# Mutating a minibinder against a Bacillaceae GNAT family N-acetyltransferase

The target was a GNAT family N-acetyltransferase from Bacillaceae.

Target sequence: MIITGQELTLRAVTKKDAELLLEQPEKYAEQHGLTLPERWPHVHLNIHLPFYHELLQRDIRNQGYGPWVITIDTSIAGDITVQSIPNDKGEIWIGYYIEPGERNKGVASKAIKYLSNWAISQSDITRIYAECDHSNVSSVKALQNAGYLLHHRFKGLDVYSYS

Starting binder: KKKELIKKFQELLKKILKQAKENPDDWDEEEEEEIQDEFKDLIKEFVKAELKEEKEYGKDDDDADDDDVEEQVKMALRNVRRQFFRLFRRN

The predicted pose of the binder on its target:
Amino acid sequence: MIITGQELTLRAVTKKDAELLLEQPEKYAEQHGLTLPERWPHVHLNIHLPFYHELLQRDIRNQGYGPWVITIDTSIAGDITVQSIPNDKGEIWIGYYIEPGERNKGVASKAIKYLSNWAISQSDITRIYAECDHSNVSSVKALQNAGYLLHHRFKGLDVYSYS
Amino acid sequence: KKKELIKKFQELLKKILKQAKENPDDWDEEEEEEIQDEFKDLIKEFVKAELKEEKEYGKDDDDADDDDVEEQVKMALRNVRRQFFRLFRRN
């Protein structure tokens, strides 16, 4: 599954992609015609992938309820992740990572907006949460520019939501 | 070193999935807490290894190293908890 915007593309990680990213990220990049950043995948994606792979083992229809690779042309610009399938209230959490060379170019806000519009169009999702440290000005701006509103604060974290 | 840590993470997840299949009704809060502690140790190693690589590549933010590690670990643990509840409890 691919979401194509004007300046970037979101590529849902398939079960095969998850296996490659865990074991041979160079082969993932080669198979998709992409340039692998030297230190990508980052820690949060590496932690997420085993859980996501198990989710896909149980039901392949869960594809998209996990990580998406952000690409600009042939460059991997980062990743954006649905952190779990929705709970019984239809709520999900998202997180993202932008490669340092792609930061401050509106990549984060566009990726958040595109993924959020896809997610809300799913019949089982009603609300999206994202957390960031209140001192992380670039993340706060990216969420606000994507149409997220401050929902609440908890122990120094700002929780934003979109519906 | 990241590949070795990923392997340890995968093996821990496989062990837990096997235990959950064999004893679906025996899962309690104490066992869940022990599992999260094991993930926490691996996550700390991941975060430290990643920040060490950033320093070697000329990223120079010494003031944020300890606070950044703790915050990244806390975020990763919340992430694992969300995934864990969806994967095993599905409510």

Every structure and binding outcome here was computed rather than measured.

## F9L and E54D

With F9L and E54D adopted, the target was predicted to be held about as tightly as before. In the binder's first helix, F9 had rested against target I47 and F51, while leucine touched I47 and P50, apparently a fair hydrophobic trade. In the second helix, D54 formed a salt bridge with target R39, which the original glutamate had only grazed. Neither mutation was kept.

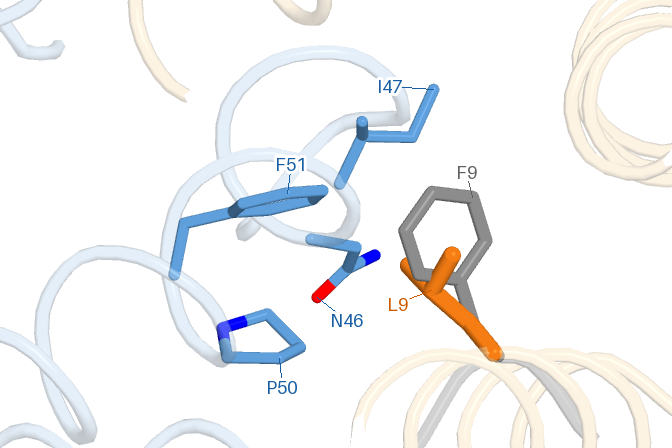
F9L beside target N46, I47, P50 and F51, with the old side chain gray, the new one orange and target residues blue. Here and below, any dashes link polar atoms that lie close in one sampled model; the text goes by what most predictions agree on, which may be fewer bonds.

## E50S

Carrying E50S, the binder was expected to attach with roughly equal firmness. The second-helix glutamate had hydrogen-bonded to target H42 and the backbone of V43, whereas the short serine only touched V43. Those bonds seemed dispensable here, and the starting design remained the running best.

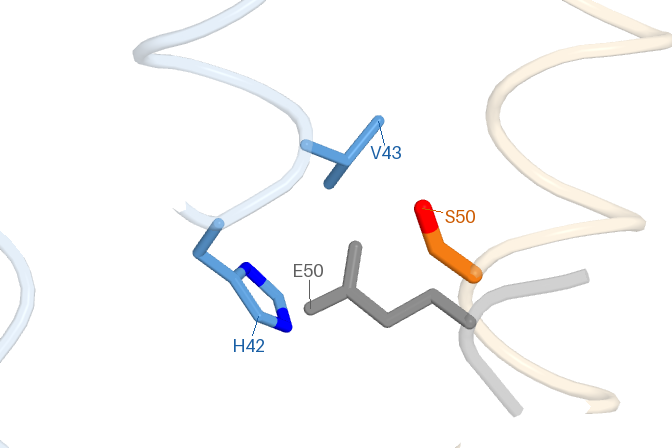
E50S with target H42 and V43.

## E71K and N79Q

In the model, E71K and N79Q appeared to leave the binder better at binding. Both lay in the third helix. E71 had placed a negative charge near target D133, and lysine turned that likely repulsion into a salt bridge. N79 had hydrogen-bonded to target Q83, while the longer glutamine bonded to target H44 and H48. Either mutation could have supplied the gain, and this mutant became the running best.

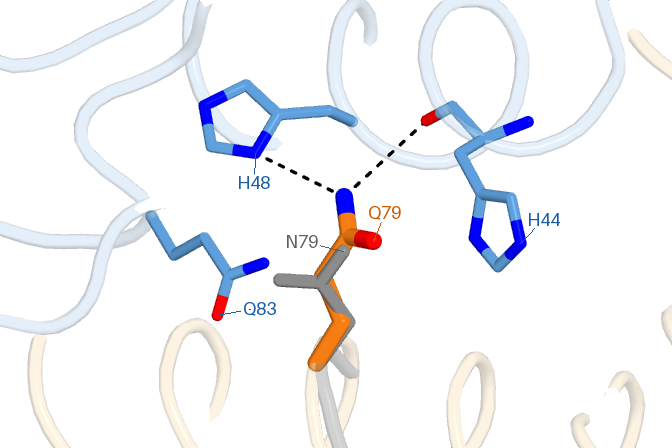
N79Q with target H44, H48 and Q83.

## L13G and F88L

After L13G and F88L, the binder showed a predicted loss in affinity relative to the running best. First-helix L13 had covered target P50 and F51. Glycine gave up that packing, and it also tends to destabilize helices. Third-helix F88 had only brushed target R58, and leucine made no lasting contact. L13G looked the likelier cause, though it was not tested alone.

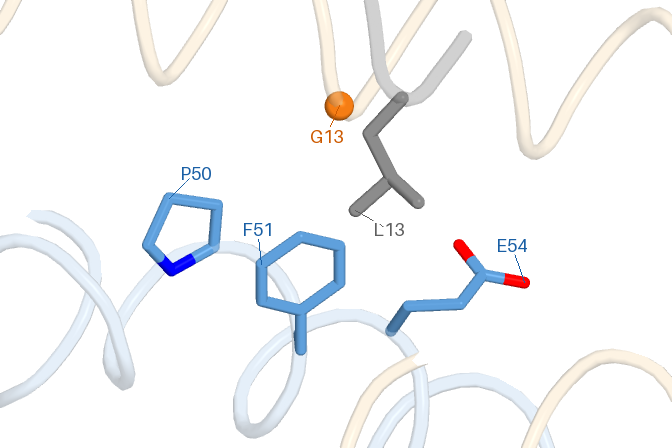
L13G with target P50, F51 and E54.

## E53Y and L87Q

The verdict on E53Y and L87Q was diminished computed affinity. Third-helix L87 had lain against target E54, L55 and R58, with a backbone hydrogen bond to R58. Glutamine kept L55 but shifted toward target S84 and I85. Second-helix Y53 gained a hydrogen bond to target E38, while binder Y57 lost its packing against E38 and R39. Either rearrangement could have been costly, and both mutations were dropped.

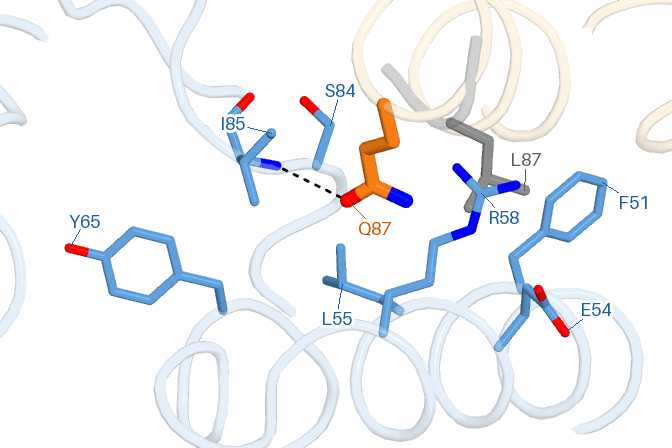
L87Q with target E54, L55, R58, S84 and I85.

## Q10F and V47A

With Q10F and V47A in place, the target was predicted to be held more weakly. In the first helix, phenylalanine preserved the glutamine's contact with target P50 and added L22. Second-helix position 47 hardly reached target V43 as either valine or alanine. The contacts did not explain the loss.

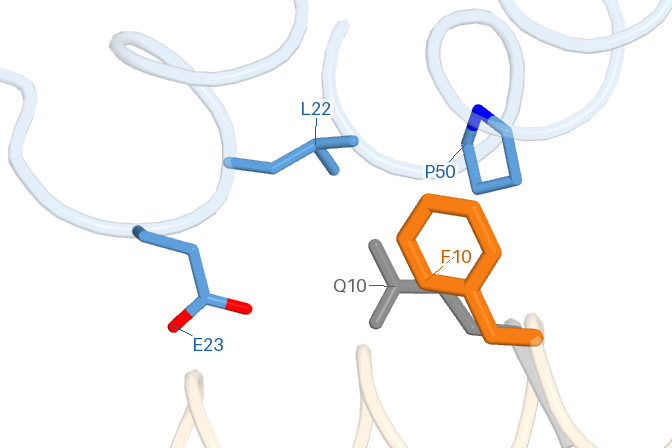
Q10F with target L22, E23 and P50.

## R90Y

Carrying R90Y, the binder was expected to attach about as firmly as the running best. R90, in a loop at the binder's end, had touched target I85, while tyrosine found no stable partner. Binder M75 meanwhile picked up target L157. The mutation was not kept.

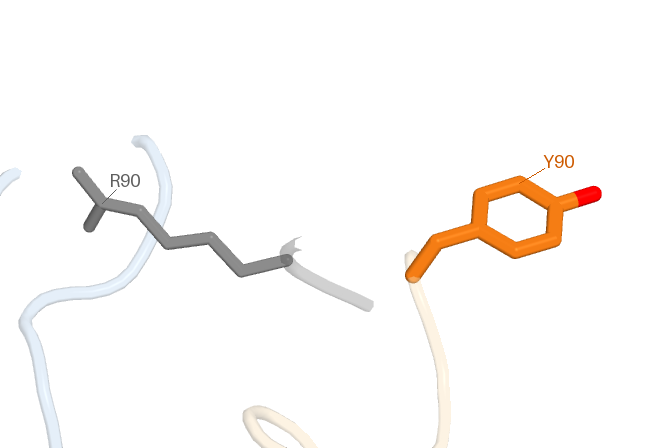
R90Y, with the old binder laid onto the new pose and no target residue near enough to draw.

## F46M

In the model, F46M appeared to improve binding. The second-helix phenylalanine had contacted target V43 and N46, whereas methionine contacted V43 and I47. Its flexible chain may have fitted this hydrophobic pair better than a rigid ring did. Binder F9 also regained contact with target F51, and the mutant became the running best.

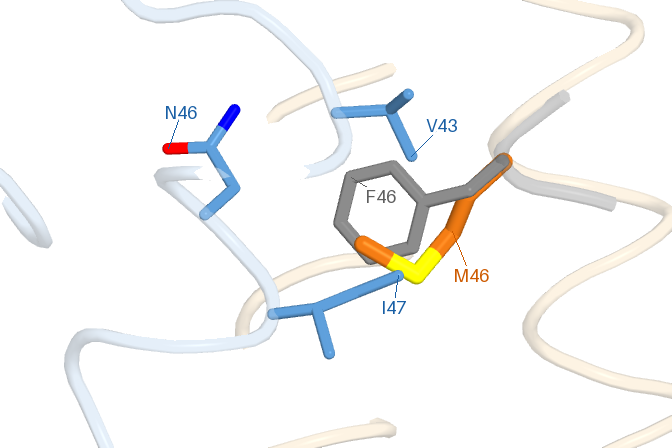
F46M with target V43, N46 and I47.

## Q10T

After Q10T, predicted affinity was about level with the running best. Binder Q10 had leaned on target L22 and P50, which the shorter threonine scarcely reached. That packing seemed to contribute little, and the glutamine stayed.

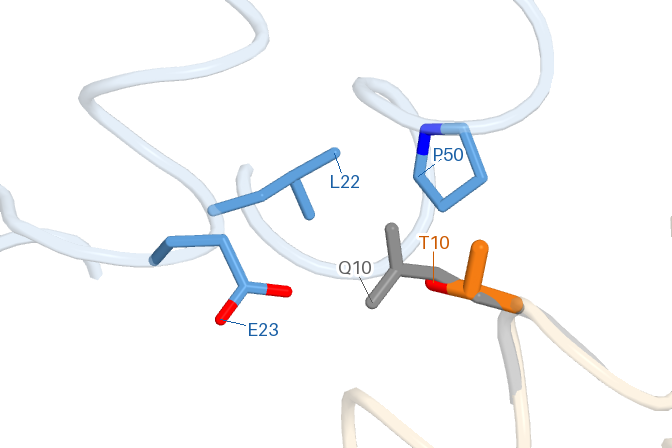
Q10T with target L22, E23 and P50.

## E50S and R82Q

For E50S with R82Q, computed affinity fell below the running best. S50 again lost the hydrogen bonds to target H42 and V43. Third-helix R82 had lain against target W93, hydrogen-bonded to Q83 and formed a salt bridge with E131. The shorter, neutral glutamine kept almost none of this. Since E50S alone had been tolerated, albeit in an earlier design, R82Q was the likelier cause.

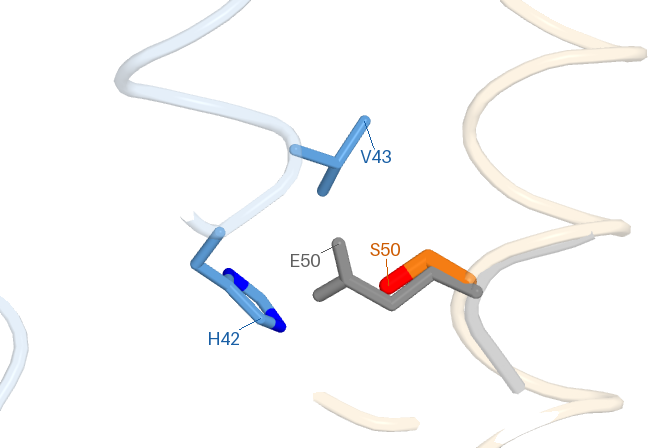
E50S with target H42 and V43.

## F9V and R78Y

With F9V and R78Y adopted, the predicted hold on the target weakened. Binder F9 had spanned target I47, P50 and F51, but the small valine only skimmed P50. Third-helix R78 had formed a salt bridge with target E131 and touched F154 and L157, while tyrosine retained only F154. Both mutations removed contacts, so this mutant alone could not separate their effects.

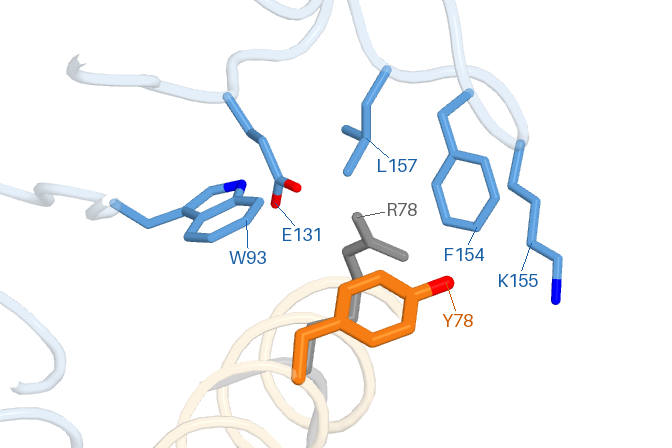
R78Y with target W93, E131, F154, K155 and L157.

## A76Y

Carrying A76Y, the binder was expected to attach more firmly. The third-helix alanine had hardly reached target H44 and I47, whereas tyrosine settled against both and against V43. The large ring probably filled space left empty by the methyl group. Nearby, binder V80 gained contact with target I47, and binder Q79 bonded to target Q83. This mutant became the running best.

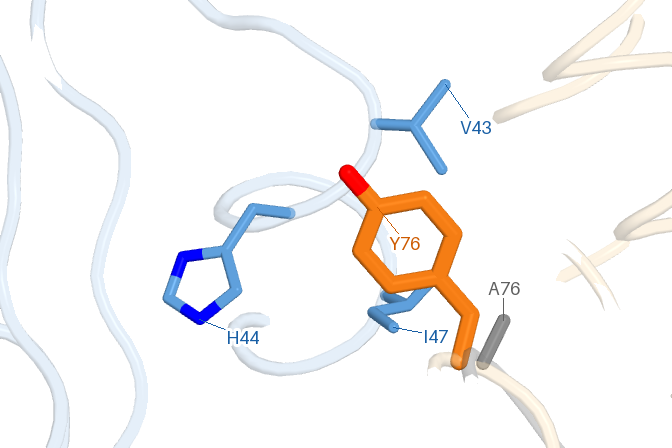
A76Y with target V43, H44 and I47.

## Q83S

In the model, Q83S left the binder about as good at binding as before. Its third-helix Q83 had hydrogen-bonded to target H48 and touched F51 and the target's own Q83. Serine kept only F51. New packing, including binder F84 against target F51, may have compensated. The running best was unchanged.

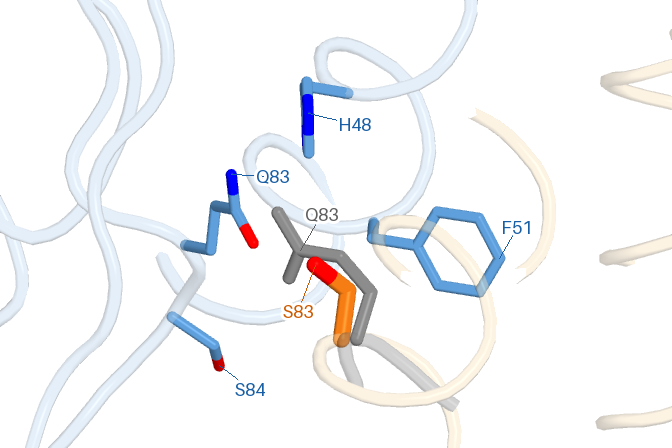
Binder Q83S with target H48, F51, Q83 and S84.

## R90L

After R90L, the binder showed near parity in predicted affinity. Neither arginine nor leucine at this loop position made lasting contact with the target in this design, and the mutation was set aside.

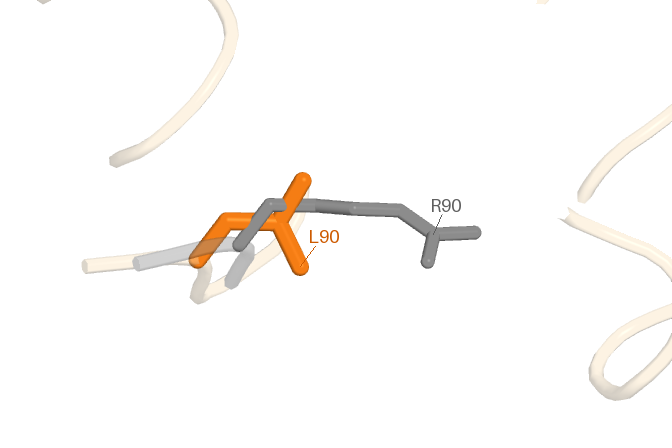
R90L, with no target residue close enough to draw.

## D66E

The verdict on D66E was that computed affinity was essentially retained. The mutation lengthened a third-helix side chain without changing its charge, and neither version engaged the target. D66 stayed.

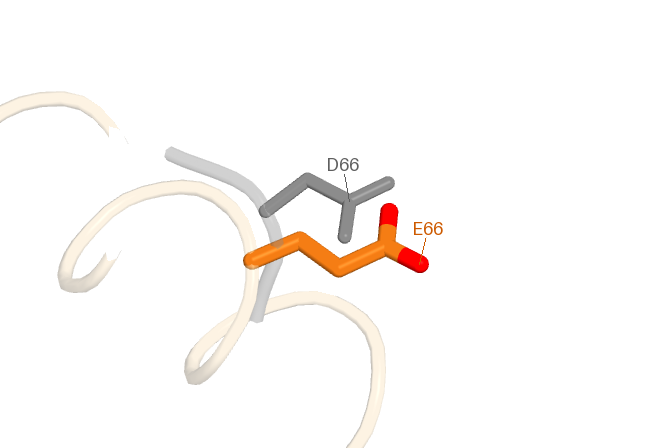
D66E, with no target residue close enough to draw.

## R78Y

With R78Y alone, the target was predicted to be held about equally tightly. Tyrosine lost the salt bridge to target E131 but lay against F154, K155 and L157, so packing may have substituted for charge pairing. This pointed to F9V as the cause of the earlier pair's loss, although A76Y had since been added and Y78 packed more broadly here. The mutation was not kept.

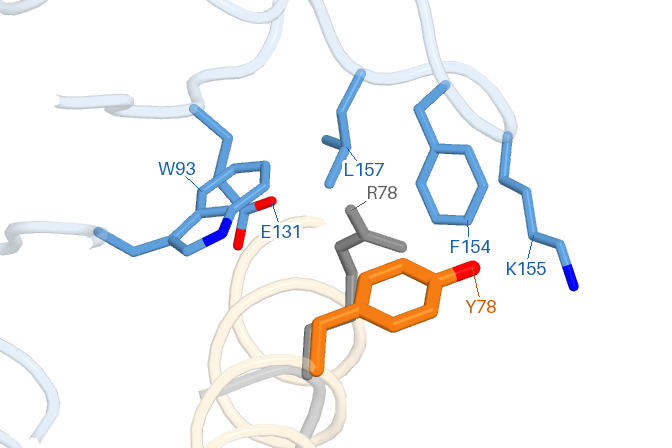
R78Y with target W93, E131, F154, K155 and L157.

## F39L and R86A

Carrying F39L and R86A, the binder was expected to attach with much the same firmness. Second-helix F39 had touched target F51, which leucine did not reach. Third-helix R86 had contacted target S84 and N87 and bonded to the backbone of P86, while alanine only grazed S84. New hydrogen bonds from binder Q10 to target N46 may have offset these losses. Neither mutation was carried forward.

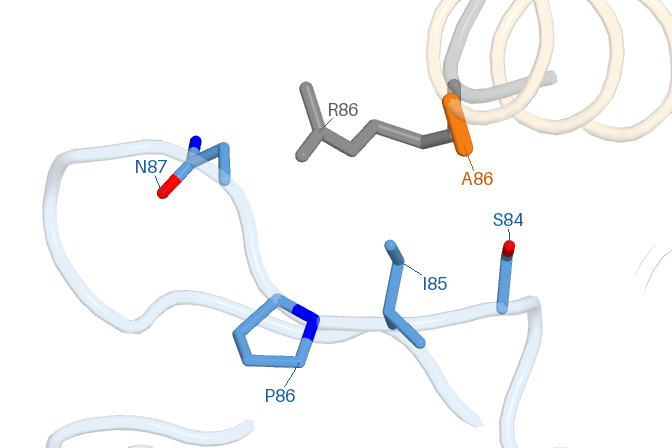
R86A with target S84, I85, P86 and N87.

## The final design and what the target wants

The best design overall carried F46M, E71K, A76Y and N79Q. It was predicted to bind far better than the start, and its interface was modelled with confidence.

Final binder: KKKELIKKFQELLKKILKQAKENPDDWDEEEEEEIQDEFKDLIKEMVKAELKEEKEYGKDDDDADDDDVEKQVKMYLRQVRRQFFRLFRRN

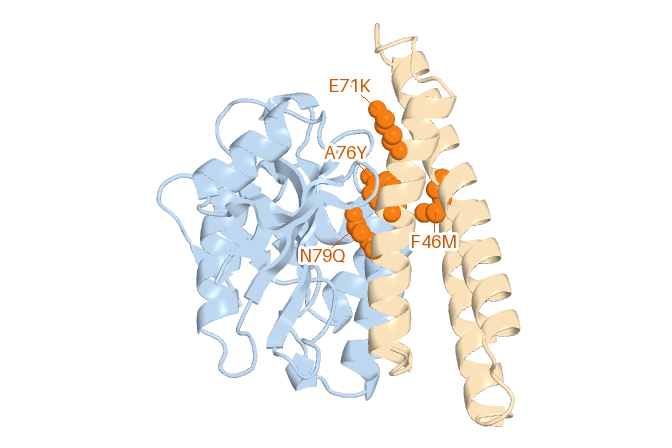
The final complex, with the target pale blue, the binder pale orange and side chains that differ from the start as orange spheres.

The predictions favored substantial hydrophobic side chains over target V43, I47, P50 and F51. The clearest evidence came from flexible methionine at binder position 46 and bulky tyrosine at 76, each of which helped as a single mutation. Phenylalanine or leucine at 9 and leucine at 13 covered the rest of that patch.

Along the binder's third helix, the predictions favored arginine at 82, against target W93 and E131, and leucine at 87, near target E54 and R58. Lysine at 71 and a hydrogen-bonding glutamine at 79 helped as a pair. In the final interface, Q79 bonded to target H48 and Q83, while the lysine's salt bridge was no longer evident.

The main mutations to avoid appeared to be L13G, F9V, R82Q and L87Q, which shrank hydrophobic side chains, removed a paired charge or put a polar group in leucine's place. Each was tested only alongside another mutation, as was Q10F, whose loss with V47A went unexplained. Binder positions 50, 66, 78, 83 and 90 tolerated the single substitutions tried, but offered no predicted gain.